Substitutions in a minibinder against a Pseudobdellovibrionaceae Hpt domain-containing protein

The target is an Hpt domain-containing protein from a Pseudobdellovibrionaceae bacterium.

Target sequence: MLTQVTTRHGTYEIDPPADLMEYIPEFLGNREKDLAALQAAIRKGDFPELFRLGHRIKGVCQPFGFEVLGKIAEDLESAAHREDRGICEAMIAEFGNVLVKVRKDFPFSEPEPATTLM

Starting binder: MPNLSYEEAVELIRVAIKGDAKDVIELYIRLTGDKEVYYFYVMAGPDEDELDELFGEIVEEVAELLREHRRRRREQQ

Structure prediction before any mutation:
Amino acid sequence: MLTQVTTRHGTYEIDPPADLMEYIPEFLGNREKDLAALQAAIRKGDFPELFRLGHRIKGVCQPFGFEVLGKIAEDLESAAHREDRGICEAMIAEFGNVLVKVRKDFPFSEPEPATTLM
Amino acid sequence: MPNLSYEEAVELIRVAIKGDAKDVIELYIRLTGDKEVYYFYVMAGPDEDELDELFGEIVEEVAELLREHRRRRREQQ
């Protein structure tokens, strides 16, 4: 069963490359960190940071088979360039909603376990 | 020039997951010694779009290497 996610602009299938499947939980854990960073940036009205984060998220999501997250990040990047706070907020919310939906099919891994150092 | 070991390929994927294209490209150069990638990255001065393209190419190459390593391990067992 392929996971489908509906966005404001369409429905996407999520189909990570088989060769990378075992890393998808860690990939998604890092996208949760990205969501937190996006939320912090919009609270500060930091459009340059939103632009940088959007660009980075767009670049990483495509090779890992998460086109939907990449498209949201692309729209966020464009909105941040225009300093369109309303669209930035909408794209950040949609990014978070997609992560909630995919969590049902792809469990998370914590990207950096702090306790392993001690 | 040495090929990437399985462990090196895994390390590259785990760094790539964080999403910083420069971190992945720099690690790839260090592990492979690839002189063409080194020249492109260090001397030619690529823009952000060129860095993203290289990042994607590295991830695809490493994914194929992981497949090949897993396949060889099964055949040798």

All structures and binding effects described here were predicted by computation, and none was measured.

With p.Ile13Phe/p.Ile17Val/p.Asp52Val in the binder, predicted binding was much weaker than at the start. In helix 1, Ile13 had rested against target Leu20, Tyr23 and Phe64, and Ile17 against target Glu26, Phe27, Asn30 and Phe64. Asp52, in helix 4, had only grazed target His55. The variant could not be placed reliably. Resizing two well-fitted side chains may have spoiled the fit, but no single substitution could be blamed.

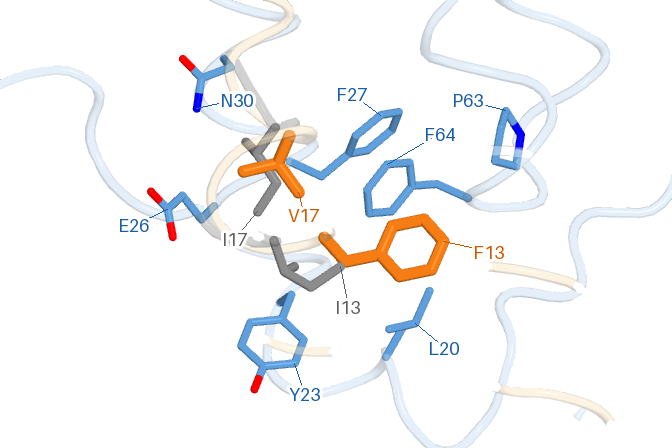
Binder p.Ile13Phe and p.Ile17Val near target Leu20, Tyr23, Phe27 and Phe64, with old side chains gray, new ones orange and target residues blue. Here and below, any dashes link polar atoms that lie close in one sampled model; the discussion ignores those that don't recur across predictions.

The loop substitution p.Gly19Met came out behind in the prediction. Glycine had brushed target Arg56 and Val60, whereas methionine lay against target Arg31, Arg56, Ile57 and Val60. However, the binder shifted, losing the salt bridge from its Arg14 to target Glu26 and the contact of its Ile13 with target Tyr23. Making room for methionine apparently cost more than the new contacts repaid.

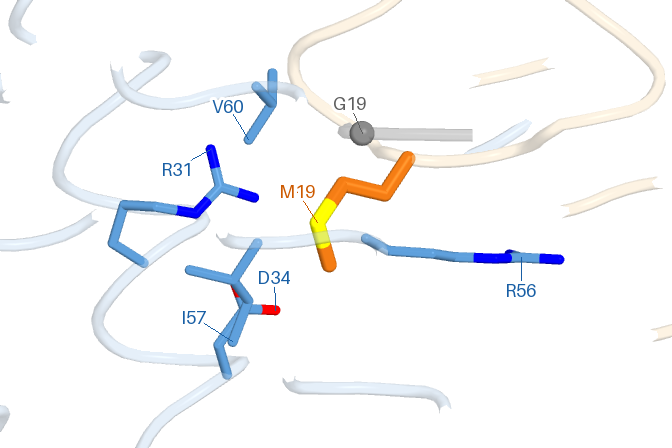
Binder p.Gly19Met with target Arg31, Arg56, Ile57 and Val60.

In helix 4, p.Phe55Tyr was predicted to be harmless. Phenylalanine had covered target Gly59, Val60 and Pro63. Tyrosine kept the latter two and hydrogen bonded to the Val60 backbone. A hydroxyl gives up water to make such a bond, which may explain the even trade. The starting binder remained the working design.

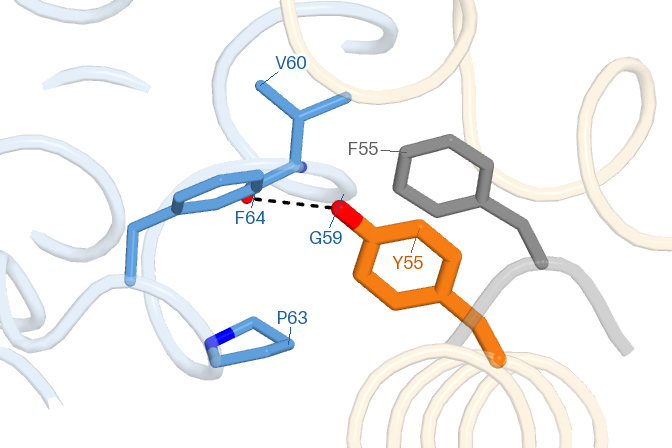
Binder p.Phe55Tyr with target Gly59, Val60, Pro63 and Phe64.

The modelled interface deteriorated sharply with p.Val59Phe, a turn further along helix 4. Valine had touched target Pro63, and phenylalanine reached target Gly59 as well. Meanwhile binder Ala16, Phe55 and Ala63 lost contact with target Phe64, Val60 and Leu20, respectively. The ring probably propped apart surfaces that valine had allowed to meet.

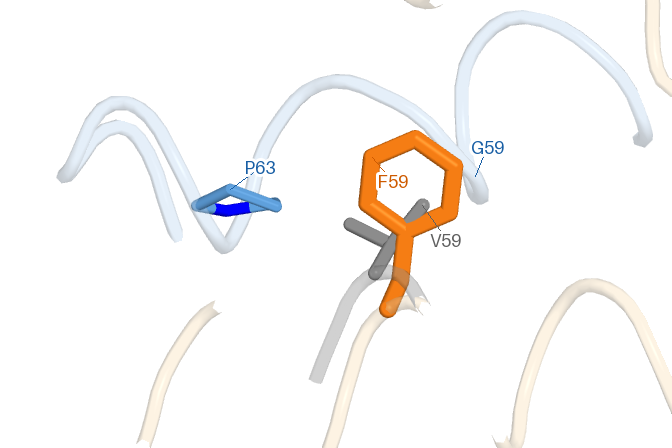
Binder p.Val59Phe beside target Gly59 and Pro63, with the old binder laid onto the new pose.

The variant p.Ile13Pro/p.Arg14Ala/p.Asp20Glu fell far behind in the prediction, and no dependable binding arrangement emerged. It replaced the hydrophobic Ile13, removed the Arg14 side chain that had paired with target Glu26, and lengthened a loop residue near target Arg56. Proline also tends to break helices, so damage to helix 1 was plausible, although the effects were not separated.

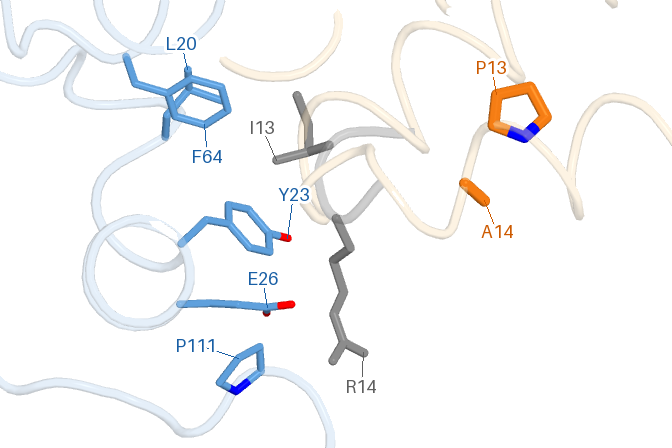
Binder p.Ile13Pro and p.Arg14Ala near target Leu20, Tyr23, Glu26 and Phe64, with the variant laid onto the earlier design's pose.

Predicted binding was essentially unchanged by p.Asp52Gln, which was not kept. The longer, neutral side chain in helix 4 turned a marginal contact with target His55 into a hydrogen bond. Water may have served these polar groups about as well as they served each other.

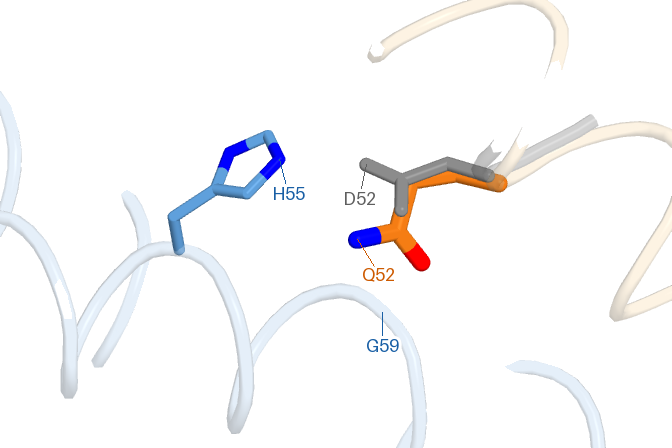
Binder p.Asp52Gln with target His55 and Gly59.

Also in helix 4, p.Leu66Asn was predicted to be very harmful. Leucine had made only glancing contact with target Asp19, Leu20 and Tyr23. Asparagine hydrogen bonded to Tyr23, but binder Val10 lost its contact with that ring, and binder Arg70 lost its bond to the target Asp19 backbone. Leucine may have mattered by holding its neighbours in position, a job poorly suited to a small polar residue.

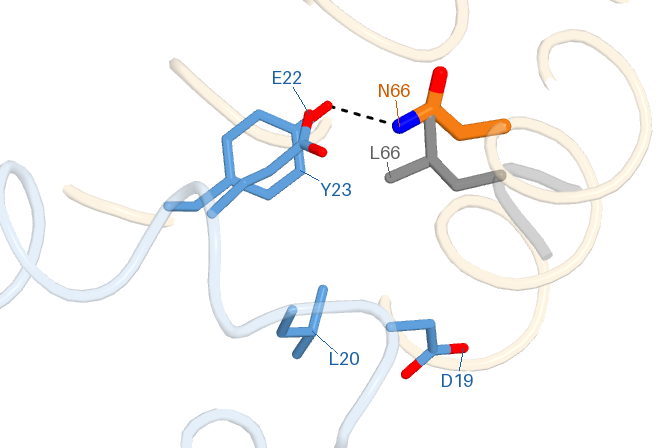
Binder p.Leu66Asn with target Asp19, Leu20, Glu22 and Tyr23.

With p.Val10Phe in helix 1, predicted binding was weaker. Valine had leaned on target Tyr23, and phenylalanine added target Asp19 and Leu20. The binder moved, however, separating its Ile13, Arg14 and Ala16 from target Tyr23, Glu26 and Phe64, respectively. As at positions 19 and 59, extra bulk seemed to gain local contact at the expense of the overall fit.

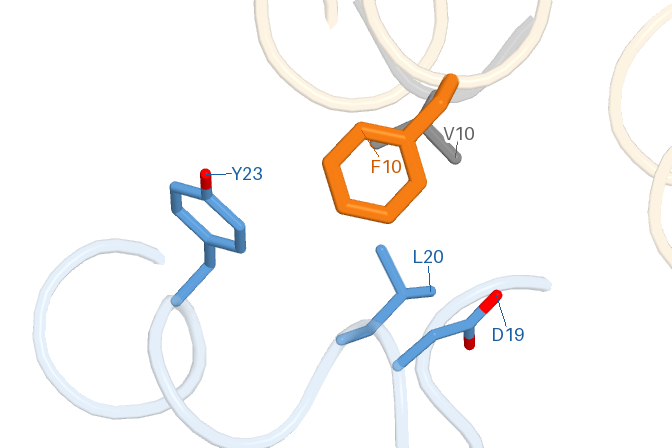
Binder p.Val10Phe near target Asp19, Leu20 and Tyr23, with the old binder laid onto the new pose.

With p.Ile17Thr, also in helix 1, predicted binding was stronger. Threonine kept isoleucine's contacts with target Glu26, Phe27 and Phe64 and its backbone hydrogen bond to target Arg31. It also hydrogen bonded to target Asn30 through both side chain and backbone, while the backbone of binder Lys18 gained a bond to Arg31. A methyl and a hydroxyl on one short side chain seemed to suit this boundary between aromatic and polar surface. This became the working design.

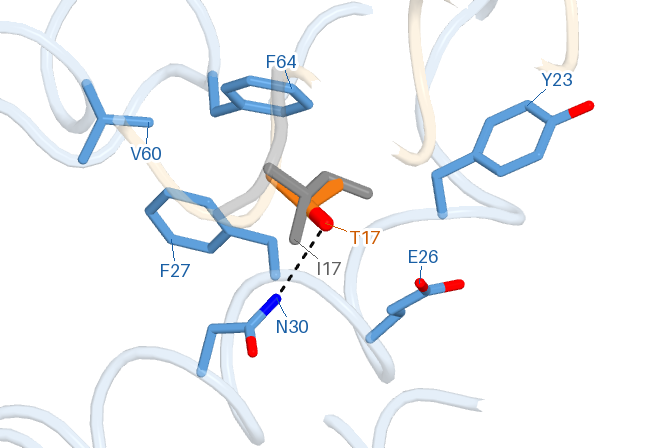
Binder p.Ile17Thr with target Glu26, Phe27, Asn30 and Phe64.

The combination p.Asp20Ile/p.Glu48Leu/p.Arg70Tyr was predicted to be severely harmful. Before the change, Asp20 had sat in the loop near target Arg56, and in helix 4 Glu48 had touched target His55 while Arg70 bonded to the target Asp19 backbone and paired with target Glu22. Afterwards the binder's placement was too uncertain to read contacts from. Losing arginine's charge beside those acidic residues was one possible cause.

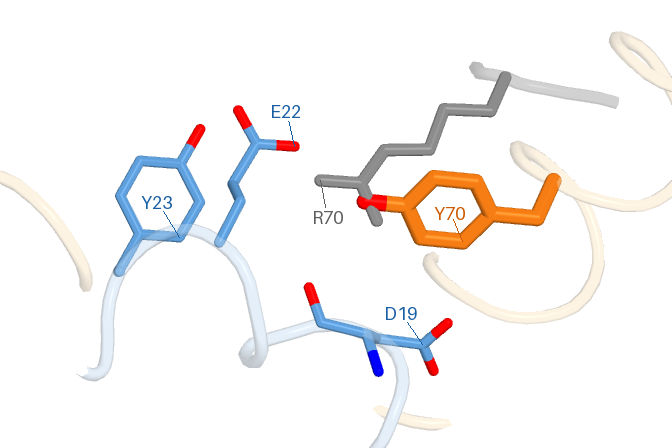
Binder p.Arg70Tyr near target Asp19, Glu22 and Tyr23, with the variant laid onto the earlier design's pose.

The modelled interface improved with p.Glu8Gln/p.Glu11Arg/p.Glu48Leu. In helix 1, neither Glu8 nor Glu11 had made a lasting target contact. Gln8 still made none, but Arg11 hydrogen bonded to the backbone of target Leu117 and Met118, in the C-terminal tail. Binder Arg14 and Val15 also settled against that tail, although Arg14 and Thr17 lay less closely against target Glu26. Leu48 touched target His55 as glutamate had. Arginine can donate hydrogen bonds to backbone carbonyls where glutamate cannot, so engaging the tail was a likely explanation, though no substitution was tested alone. All three were carried into the working design.

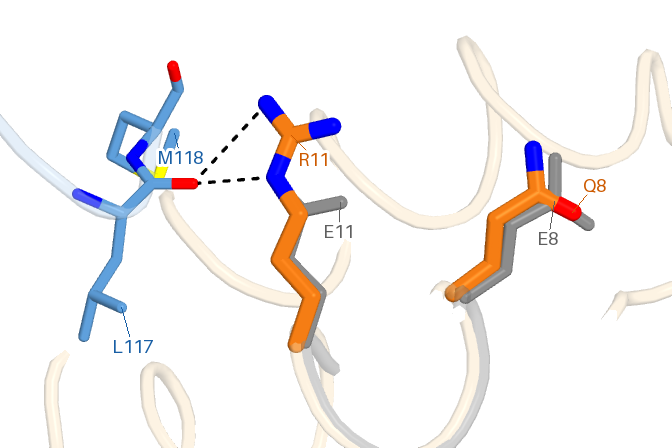
Binder p.Glu11Arg and p.Glu8Gln with target Leu117 and Met118.

The helix 4 substitution p.Gly56Phe came out level in the prediction and was not adopted. Glycine had scarcely reached target Pro63, whereas phenylalanine lay over target Gln62 and Pro63. Neighbouring binder Phe55 lost contact with target Gly59. There seemed to be room for a ring here, but little net reward.

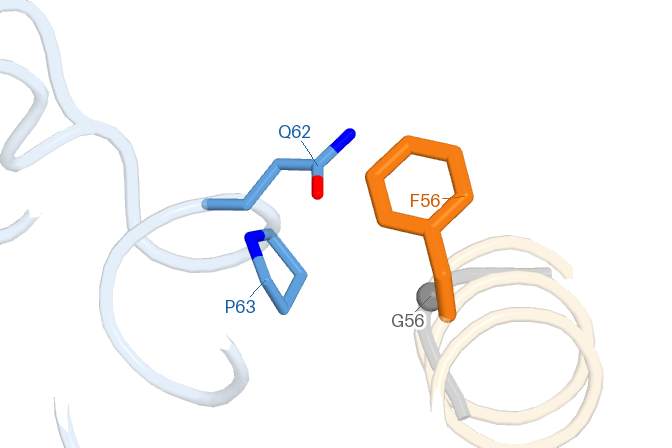
Binder p.Gly56Phe with target Gln62 and Pro63.

Back in helix 1, p.Thr17Met was predicted to be harmful. Methionine kept contact with target Phe27 and Phe64 and added target Tyr23 and Glu26, but lacked threonine's hydrogen bond to target Asn30. Binder Lys18 bonded to Asn30 instead and lost its backbone bond to target Arg31. Together with the isoleucine result, this suggested that a compact hydrogen-bonding residue was worth more here than additional hydrophobic surface.

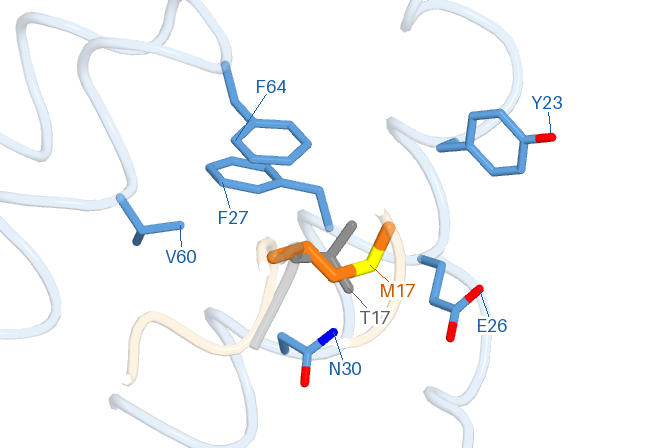
Binder p.Thr17Met with target Tyr23, Glu26, Phe27, Asn30 and Phe64.

At the next position, p.Lys18Arg left predicted binding about the same. Arginine retained the backbone bond to target Arg31 and the contact with target Ala114, but gave up lysine's contact with target Pro113 and its bond to the target Glu112 backbone. A new bond from binder Arg30 to the target Met118 backbone may have compensated. The working design kept lysine.

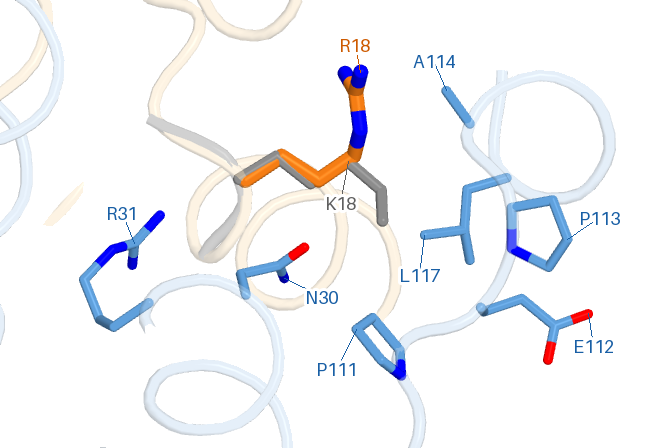
Binder p.Lys18Arg with target Arg31, Glu112, Pro113 and Ala114.

Predicted binding was far weaker with p.Val15Ser/p.Arg30Lys/p.Phe55Trp. Val15, in helix 1, had nestled against target Leu117 and Met118, and Arg30, in helix 2, had skimmed Met118. Neither replacement held a target contact, and binder Arg11 lost its bonds to the tail. Trp55 covered the same target residues as phenylalanine. The pattern pointed to the loss of valine's hydrophobic support for the tail, without clearing the other two substitutions.

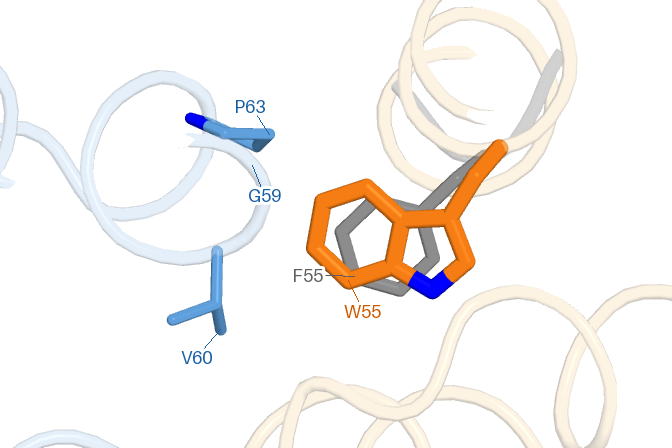
Binder p.Phe55Trp with target Gly59, Val60 and Pro63.

The modelled interface deteriorated greatly with p.Arg14Gln/p.Asp23Gly/p.Arg70Asn. Arg14 had formed salt bridges with target Glu26 and Glu112 and touched target Tyr23 and Leu117, whereas glutamine merely lay against Tyr23 and Glu26. Gly23, in helix 2, lost aspartate's contact with target Met118, and Asn70 reached neither target Asp19 nor Glu22. Binder Arg11 also released the tail. Removing two positive charges from an acidic surface probably contributed, though their shares were unknown.

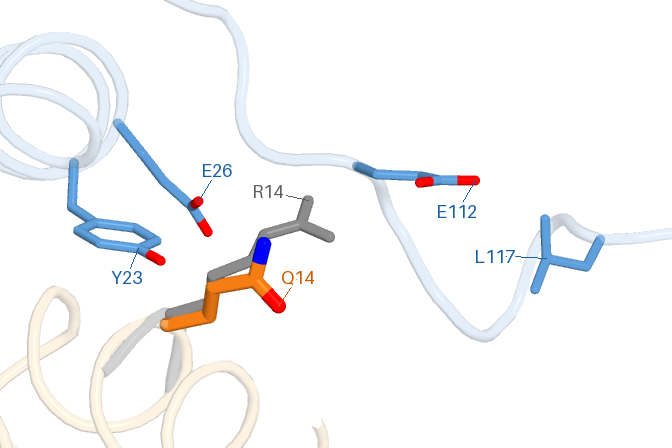
Binder p.Arg14Gln with target Tyr23, Glu26, Glu112 and Leu117.

The helix 1 variant p.Ala9Val/p.Arg11Glu/p.Lys18Ser came out far behind in the prediction. Position 9 made no persistent target contact with either residue. Glu11 lacked arginine's bonds to the tail, and Ser18 kept only the backbone bond to target Arg31, losing target Glu112, Pro113 and Ala114. Binder Arg14 also parted from target Glu112 and Leu117. This again fitted a role for the tail without isolating one substitution.

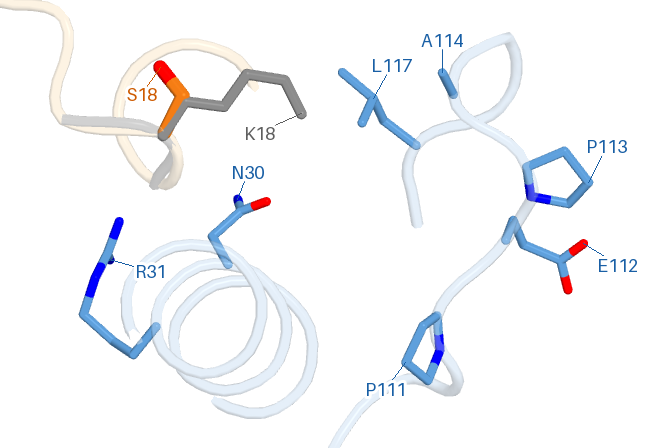
Binder p.Lys18Ser with target Arg31, Glu112, Pro113 and Ala114.

On its own, p.Arg14Met made predicted binding much weaker. Methionine touched target Tyr23, Glu26 and Phe64 but could not replace the salt bridges to target Glu26 and Glu112. The binder shifted, its Arg11 lost the tail, and its Ile13 left target Leu20. Arginine's charge appeared to tie a target helix and the tail together, consistent with the poor predictions for the variants containing Ala14 or Gln14.

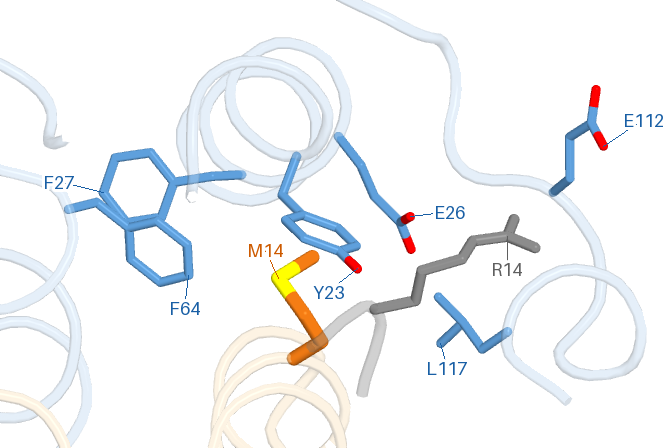
Binder p.Arg14Met with target Tyr23, Glu26, Phe64, Glu112 and Leu117.

The best design overall carried p.Glu8Gln/p.Glu11Arg/p.Ile17Thr/p.Glu48Leu. Its interface was modelled with confidence, and its predicted binding was far stronger than that of the starting binder.

Final binder: MPNLSYEQAVRLIRVATKGDAKDVIELYIRLTGDKEVYYFYVMAGPDLDELDELFGEIVEEVAELLREHRRRRREQQ

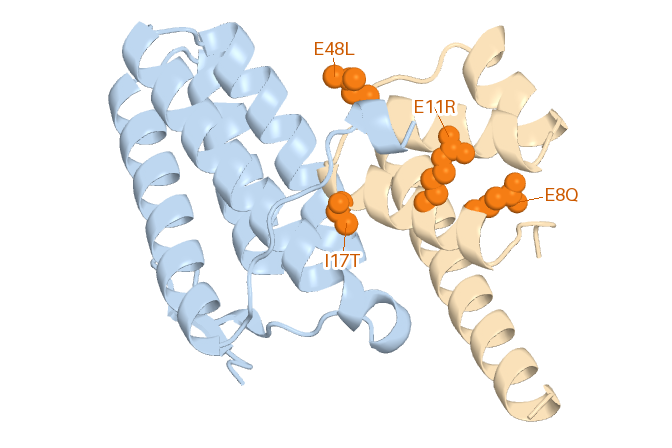
The whole final complex, with the target pale blue, the binder pale orange and side chains that differ from the start as orange spheres.

For this target, the predictions favored a closely fitted hydrophobic centre, with binder Val10, Ile13, Ala16 and Ala63 against target Leu20, Tyr23 and Phe64, supported by binder Leu66. Target Gly59, Val60 and Pro63 suited phenylalanine or tyrosine at binder position 55, beside a compact Val59. At position 17, threonine was preferred, meeting both target Phe27 and Asn30.

Around that centre, the predictions favored positive side chains facing target acids, most clearly binder Arg14 between Glu26 and Glu112. Binder Arg67 and Arg70 paired with target Asp19 and Glu22, though neither was tested alone. The target's tail appeared to want a hydrogen bond donor such as Arg11, a hydrophobic Val15 and a long basic residue at position 18, on evidence mostly from combined substitutions. The changes to avoid, by these predictions, were extra bulk at binder positions 10, 19 and 59, methionine at 17, a small polar residue at 66 and loss of the charge at 14.